Substitutions at the interface of a nanobody with acyl carrier protein

An exposed phenylalanine near the start of a helix is the most distinctive residue of this site on bacterial acyl carrier protein, the target of the nanobody examined here. All structures are computed, and every outcome is a change in binding that has been predicted rather than measured.

Target sequence: MQEKLLDIINSIKRNKFEDQFLELKPEQQLREDLNFDSFDLAELTVKIEEEFGVDIFEDGLVNSVHEIYAKL

Starting nanobody: DVQLVESGGGLVQPGGSLRLSCAASGRTEGIASMGWFRQAPGKAREFVVAINRDGSTRDAVSLEGRFTISRDNAKNTVYLQINSLRPEDTAVYYCASLYESYDYYSGRYYFQAYWGQGTLVTVSS

Backbone model:
């Protein structure tokens, strides 16, 4: 589960030619720490739904890595 | 709420061009950006191209600039121009409208994406 989420996040970073992470920390913020903009969040939503069957932004209030895990 | 209506899909020959439209209605004042995604059979839905409120655009590098987005703000409509169509461009094309807002008291962001129902583009001889 954590490995699959890391792979998803790193795939988004790779497509932007940005540095990838060796691991995710629960406190990391999607925008400020992962440097995700709204398009990255839309891509994240799609990839998570395909992998886990969950729409993490259904209520719109996911800002950190730990909050993603709480929705999975 | 925002409603998105895509149009312009259909059957087209390789090497051809097609223009898709996506009209937004409802609470459109808060839309920060709009964009296009696509999903080919058996594949994950992928980002194609988007346009921000300030008019700047971002496209998927793998699409080699064949996909161009434009916007008519007066109509709350975005257009996707697809040139030099190839069989691998066959997919359902989805319009997306992206909201983002920041709550100063909590320091948290609210993000919401609204999606159209999709329009099928088929590229075949």
């Amino acid at each position: 589960m954590q490995e699959k989420l890391l792979d998803i996040i790193n795939s988004i970073k790779r497509n932007k030619f940005e540095d990838q992470f060796l691991e995710l920390k629960p406190e990391q913020q999607l925008r400020e720490d992962l440097n995700f903009d709204s398009f990255d969040l839309a891509e994240l939503t799609v990839k998570i739904e395909e992998e886990f069957g969950v729409d993490i932004f259904e209520d719109g209030l996911v800002n950190s890595v730990h909050e993603i895990y709480a929705k999975l | 709420d925002v409603q998105l209506v895509e149009s312009g899909g259909g059957l087209v020959q390789p090497g051809g061009s097609l223009r898709l439209s996506c009209a937004a209605s409802g609470r459109t004042e808060g839309i920060a950006s709009m964009g296009w995604f696509r999903q080919a059979p058996g594949k994950a839905r992928e980002f194609v191209v988007a346009i921000n409120r300030d008019g700047s655009t971002r496209d998927a590098v793998s699409l080699e600039g064949r996909f161009t987005i434009s916007r008519d703000n007066a109509k709350n409509t975005v257009y996707l121009q697809i040139n030099s169509l190839r069989p691998e461009d066959t997919a359902v094309y989805y319009c997306a409208s992206l909201y983002e807002s920041y709550d100063y008291y909590s320091g948290r962001y609210y993000f919401q994406a609204y999606w159209g129902q999709g329009t099928l583009v088929t590229v075949s001889s």

Numbering is sequential along each chain and follows no antibody scheme. In the starting model, that phenylalanine, target F39, lies against binder S33, A50, N52, R58 and L98. The binder's framework covers target A42, V46 and E50, while its CDR3 loop runs along the target loop from F57 to N63.

1. Y110L, in the binder's CDR3, is strongly disfavored by the calculation. The tyrosine rests on target D59, G60 and L61, whereas the mutant cannot be placed reliably on the target. A smaller, branched side chain probably covers this loop less well than a flat ring.

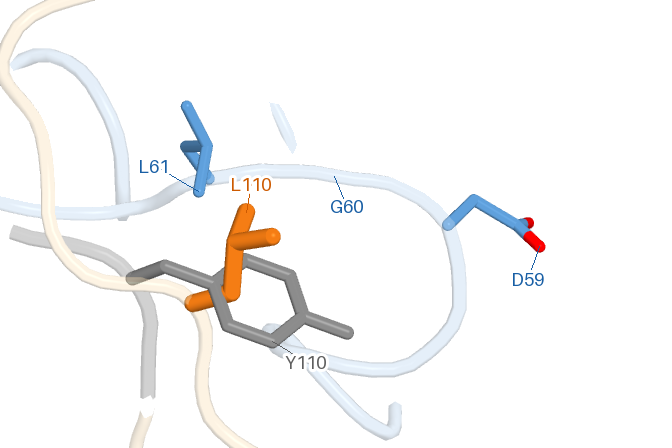
Y110L beside target D59, G60 and L61, with the old side chain in gray, the new one in orange and target residues in blue. These views use one predicted model apiece and draw its polar contacts as dashes; only those that persist from model to model count as bonds in the text.

2. R108K/F111W is predicted to weaken binding greatly. In the starting CDR3, R108 forms a salt bridge with target E67, and F111 sits against target S38, L41, A42 and F57. No dependable pose emerges for the mutant, and the loss cannot be assigned to either substitution alone.

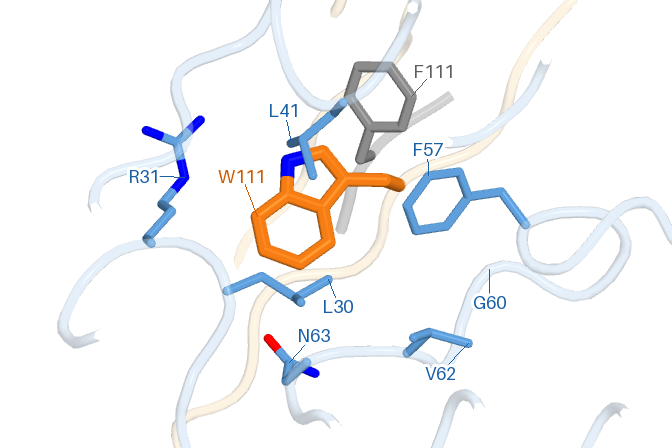
F111W among target L30, R31, L41 and F57.

3. With Y109W/Y110V, computed binding goes down. Binder Y109 makes a backbone hydrogen bond to target N63, which tryptophan could in principle keep, but valine lacks the broad face of Y110. That may be the cost, although the mutant's placement is too uncertain to tell.

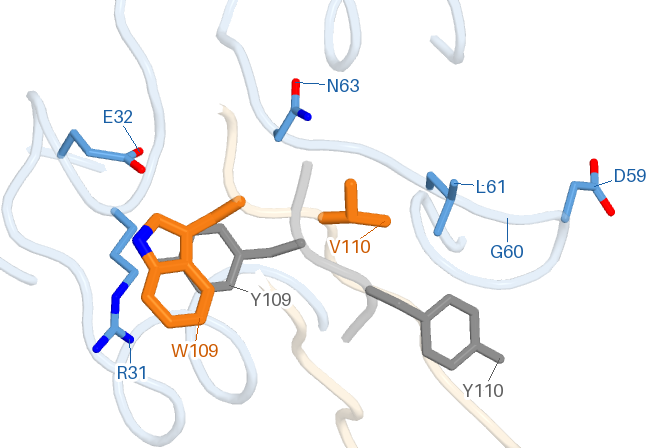
Y109W/Y110V near target R31, E32, L61 and N63.

4. I51R/Y110M is inferior by the score. I51 in CDR2 only grazes target F39, and the new contacts cannot be modelled with confidence. The added charge, the exchange of the ring at 110 for a flexible chain, or both could be responsible.

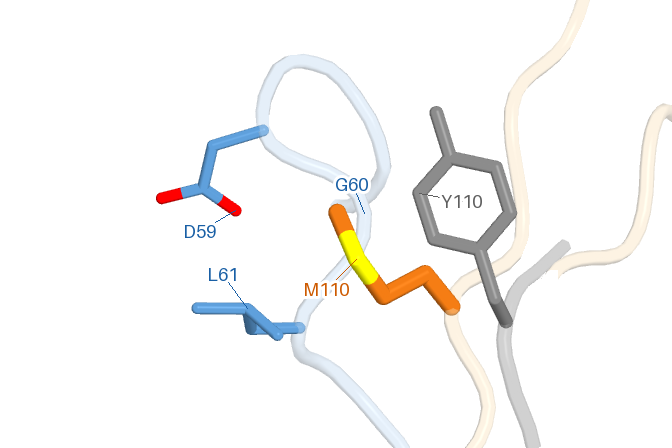
Y110M beside target D59, G60 and L61.

5. The calculation disfavors R108Y/F111L. Tyrosine cannot form the salt bridge to target E67, and leucine offers less surface to target L41 and F57 than phenylalanine does. Both explanations are conjectural, since the mutant has no trustworthy pose.

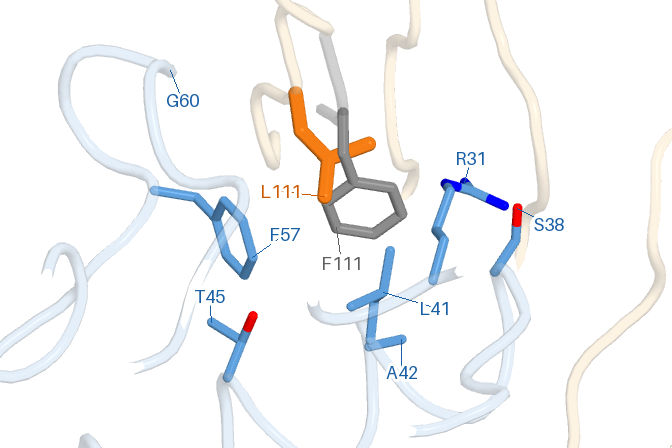
F111L among target S38, L41, A42 and F57.

6. Computed binding falls sharply with R108K/Y109P, so the starting nanobody remains the best design so far. Proline restricts the backbone where it bonds to target N63, and lysine has less reach than arginine toward target E67. Either might unsettle CDR3, but the modelled arrangement is unreliable.

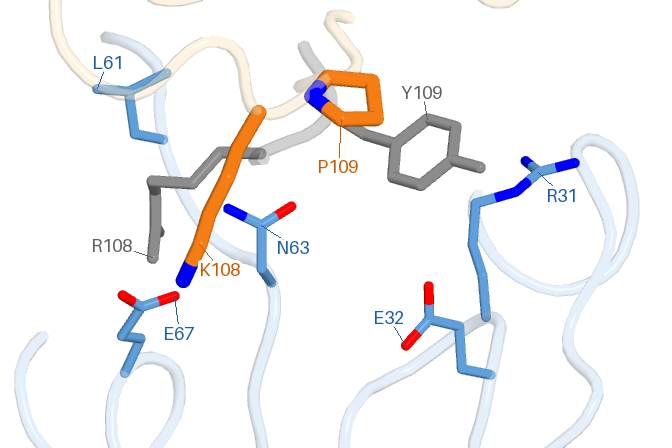
R108K/Y109P near target R31, N63 and E67.

7. L98I/Q112G is predicted to strengthen binding and becomes the best design so far. Binder residue 98 keeps target S38 and A42 but exchanges F39 for L41, while residue 112 remains at the margin. The pose shifts: binder Y110 gains target V62 and N63, and binder F111 now lies against target L30, R31 and L41, its backbone bonded to V62. Binder R58 escapes the like charge of target K16, though the salt bridge to target E67 is lost. The flexibility of glycine may permit this reseating, but its effect is not isolated.

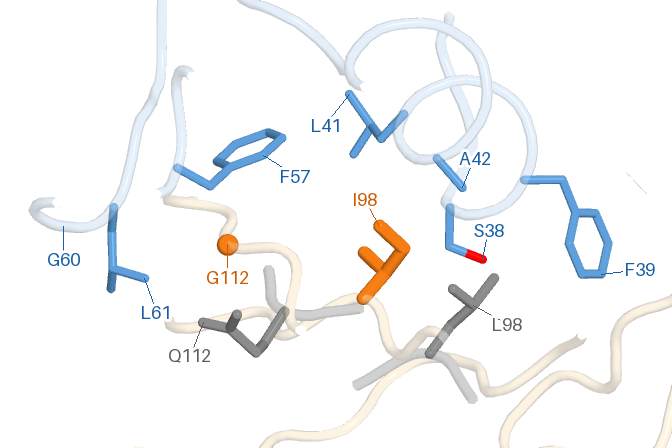
L98I/Q112G with target S38, L41, A42, F57 and L61.

8. E100Y/Y110N/F111E/A113K is far inferior by the score and yields no credible pose. It removes the salt bridge from binder E100 to target R31, along with the rings at 110 and 111. Placing glutamate among target L30 and L41 is plausibly expensive, because a buried charge must give up its surrounding water.

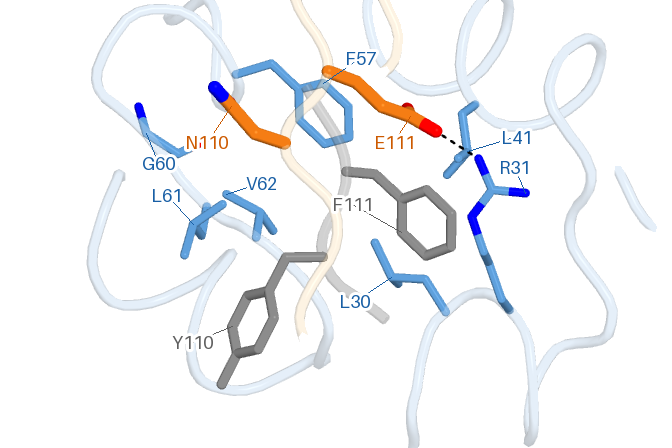
Y110N and F111E near target L30, R31, L41 and L61.

9. Y110R/G112A lowers computed binding. Arginine forms a salt bridge with target E67 and a hydrogen bond to the backbone of target L61, and alanine meets target F57. However, the tyrosine's packing on target V62 and N63 disappears, as does that of binder R108 on N63. The new contacts apparently do not repay the lost packing or, possibly, the lost flexibility.

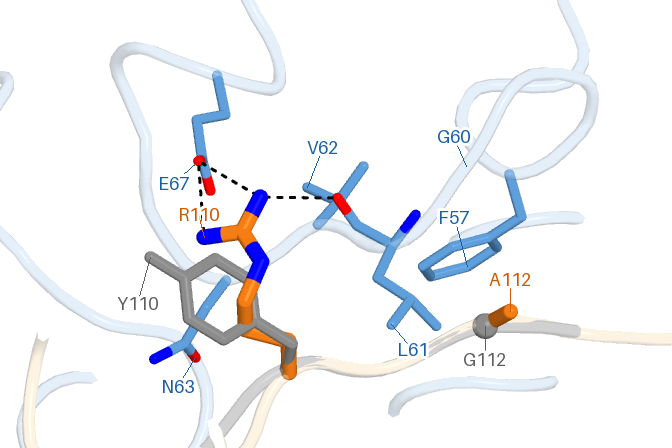
Y110R/G112A with target F57, L61, N63 and E67.

10. A113M is favored by the calculation and is carried forward. Alanine at this CDR3 position reaches only target F57, whereas methionine also reaches T45, suggesting that the longer nonpolar chain fills spare room between helix and loop. In the framework, R45 gains a salt bridge to target E49 and F47 meets target A42. Packing is lost between binder Y110 and target V62, and between binder W115 and target V46.

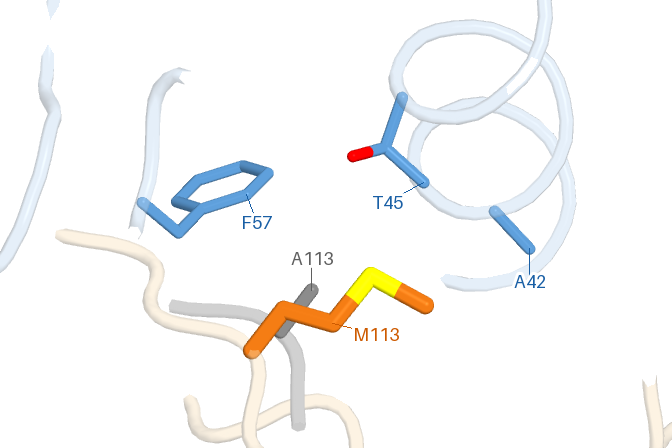
A113M with target A42, T45 and F57.

11. Computed binding goes up with S56D/S101I/Y102T/F111W, and all four substitutions are kept. Tryptophan retains target L30, R31, L41 and F57 and extends to D37 and S38. Binder D56 in CDR2 settles against target F39 and binder I101 against target L61, while residue 102 has no lasting contact before or after. The larger ring may fill its pocket better, though the credit cannot be divided. F111W also appeared in mutant 2, but with R108K and before the pose shifted, so context seems to matter.

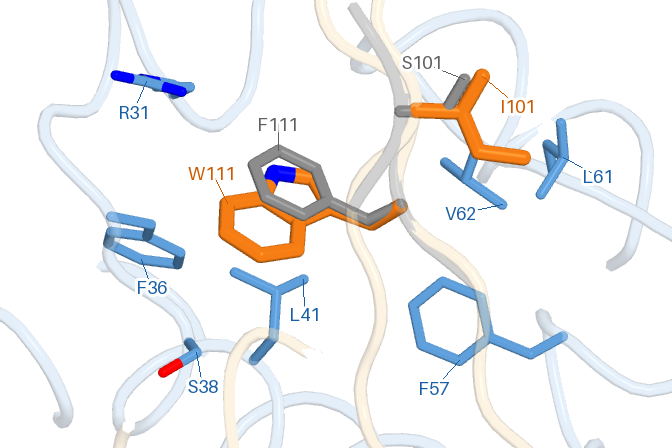
F111W and S101I with target R31, S38, L41, F57 and L61.

12. Y109P/Y110V/W111F/G112Q is predicted to weaken binding severely. Binder residue 109 loses target E32, residue 110 loses target N63, and residue 111 gives up target D37 and S38. Binder Q112 and M113 gain hydrogen bonds to the target backbone at E58 and F57, which seem a poor return for the aromatic surface removed.

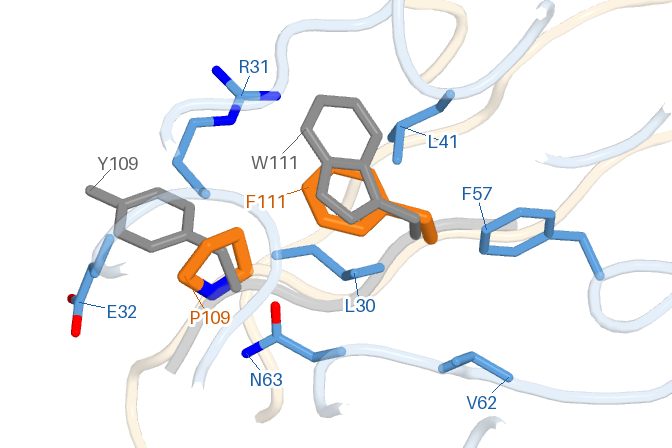
W111F and Y109P near target R31, E32, L41 and N63.

13. E29F/E100G is superior by the score and becomes the best design so far. Binder residue 29, in CDR1, makes no persistent contact in either form, and glycine at 100 abandons the salt bridge to target R31. Binder Y110 regains target V62, but other contacts lapse, including that of binder I101 with target L61. The contacts do not explain this gain.

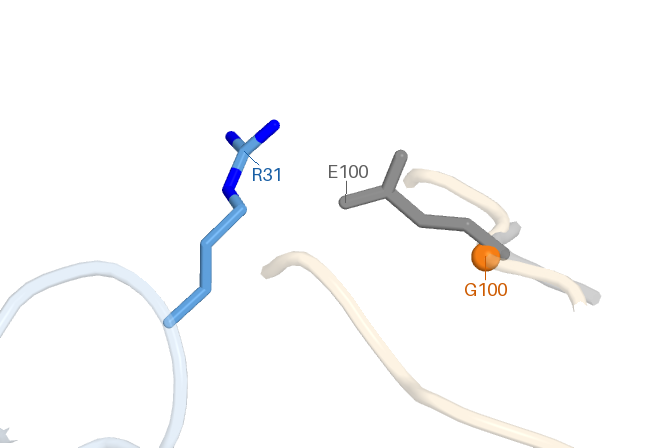
E100G beside target R31.

14. D56I/W111Y leaves computed binding essentially unchanged and is not adopted. Isoleucine lies against target F39 as aspartate did. Tyrosine keeps most of the tryptophan's neighbors, losing target S38 but adding a hydrogen bond to the backbone of target F36. The pocket appears to accept either ring, unless the two substitutions offset each other.

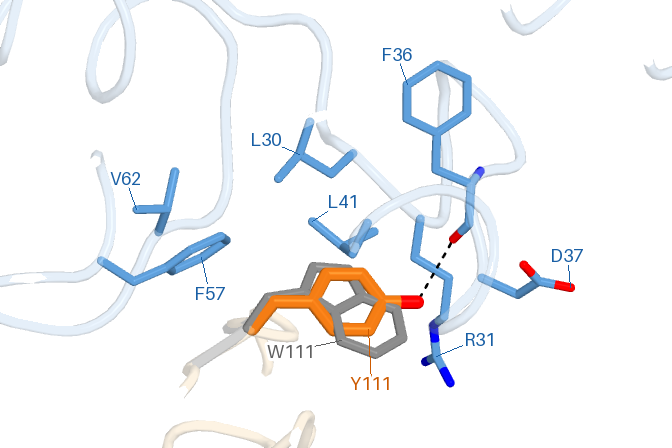
W111Y among target L30, F36, D37, L41 and F57.

15. The calculation heavily disfavors Y99W/Y109Q. Binder residue 99 stays against target L61, while residue 109 trades packing on target R31 for a backbone hydrogen bond to E32. Its neighbors R108, Y110 and W111 lose packing on target N63, V62 and R31, respectively. Y109 may brace this stretch, although the added bulk at 99 could also contribute.

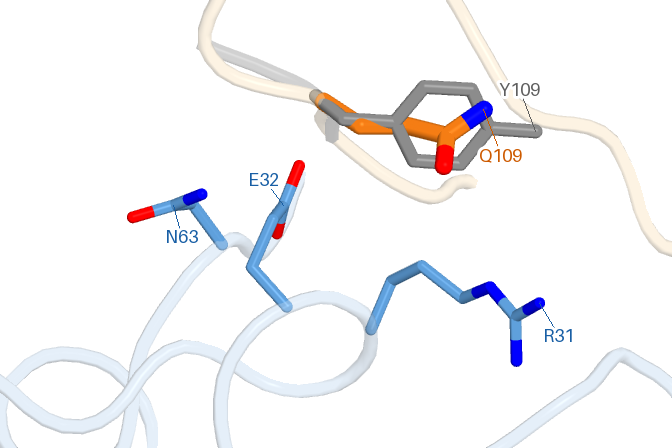
Y109Q with target R31, E32 and N63.

16. Y109L/Y110G brings a large drop in computed binding. Leucine preserves the contacts with target R31 and N63, but glycine scarcely reaches target L61, V62 and N63. Binder R108 also releases target N63, and binder I98 releases target A42. The missing ring at 110 is the likelier cause.

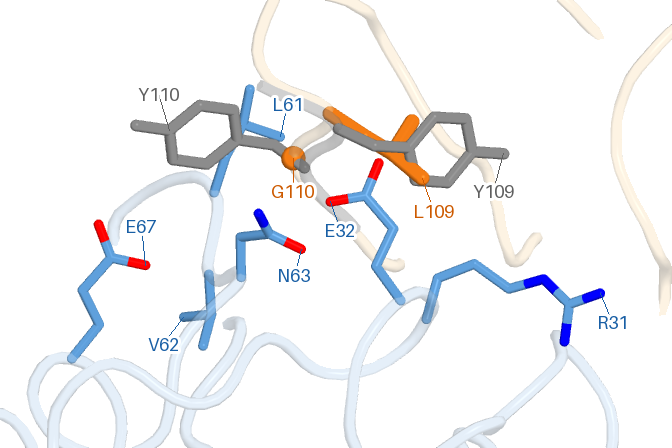
Y109L/Y110G near target R31, L61, V62 and N63.

17. Y109R is predicted to weaken binding. Arginine keeps the contacts with target R31 and N63 and adds a backbone hydrogen bond to target E32, yet binder Y110 loses target V62 and binder W111 loses target D37. A tyrosine ring may lie along R31 more steadily than a flexible chain bearing the same positive charge as that residue.

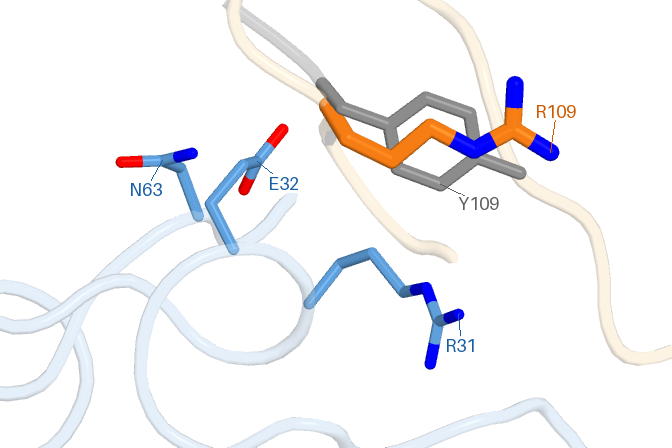
Y109R with target R31, E32 and N63.

The best design overall is mutant 13, which carries E29F/S56D/L98I/E100G/S101I/Y102T/F111W/Q112G/A113M. It is far superior to the starting nanobody by the score, and its interface is predicted with confidence.

Final sequence: DVQLVESGGGLVQPGGSLRLSCAASGRTFGIASMGWFRQAPGKAREFVVAINRDGDTRDAVSLEGRFTISRDNAKNTVYLQINSLRPEDTAVYYCASIYGITDYYSGRYYWGMYWGQGTLVTVSS

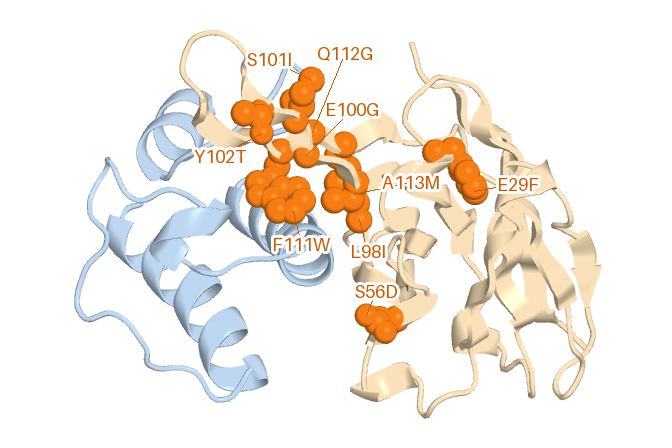
The final complex, with the target in pale blue, the binder in pale orange and side chains that differ from the start as orange spheres.

The predictions favor a binder that lays an aromatic stretch of CDR3 along target L61 to N63, secured by backbone hydrogen bonds. They prefer tyrosine at 109 against target R31, tyrosine at 110 across the loop, and tryptophan, or perhaps tyrosine, at 111 among target L30, L41 and F57. Methionine at 113 is favored in its own right, and isoleucine at 98 with glycine at 112 as a pair. Around this core, CDR2 covers target F39, framework F37 and F47 cover the helix near target A42, and binder R45 and R58 pair with target E49 and D40. The changes to avoid are replacing either tyrosine and, on less direct evidence, putting a nonaromatic residue at 111. In these models, an extra hydrogen bond or salt bridge does not make up for losing a ring from this stretch.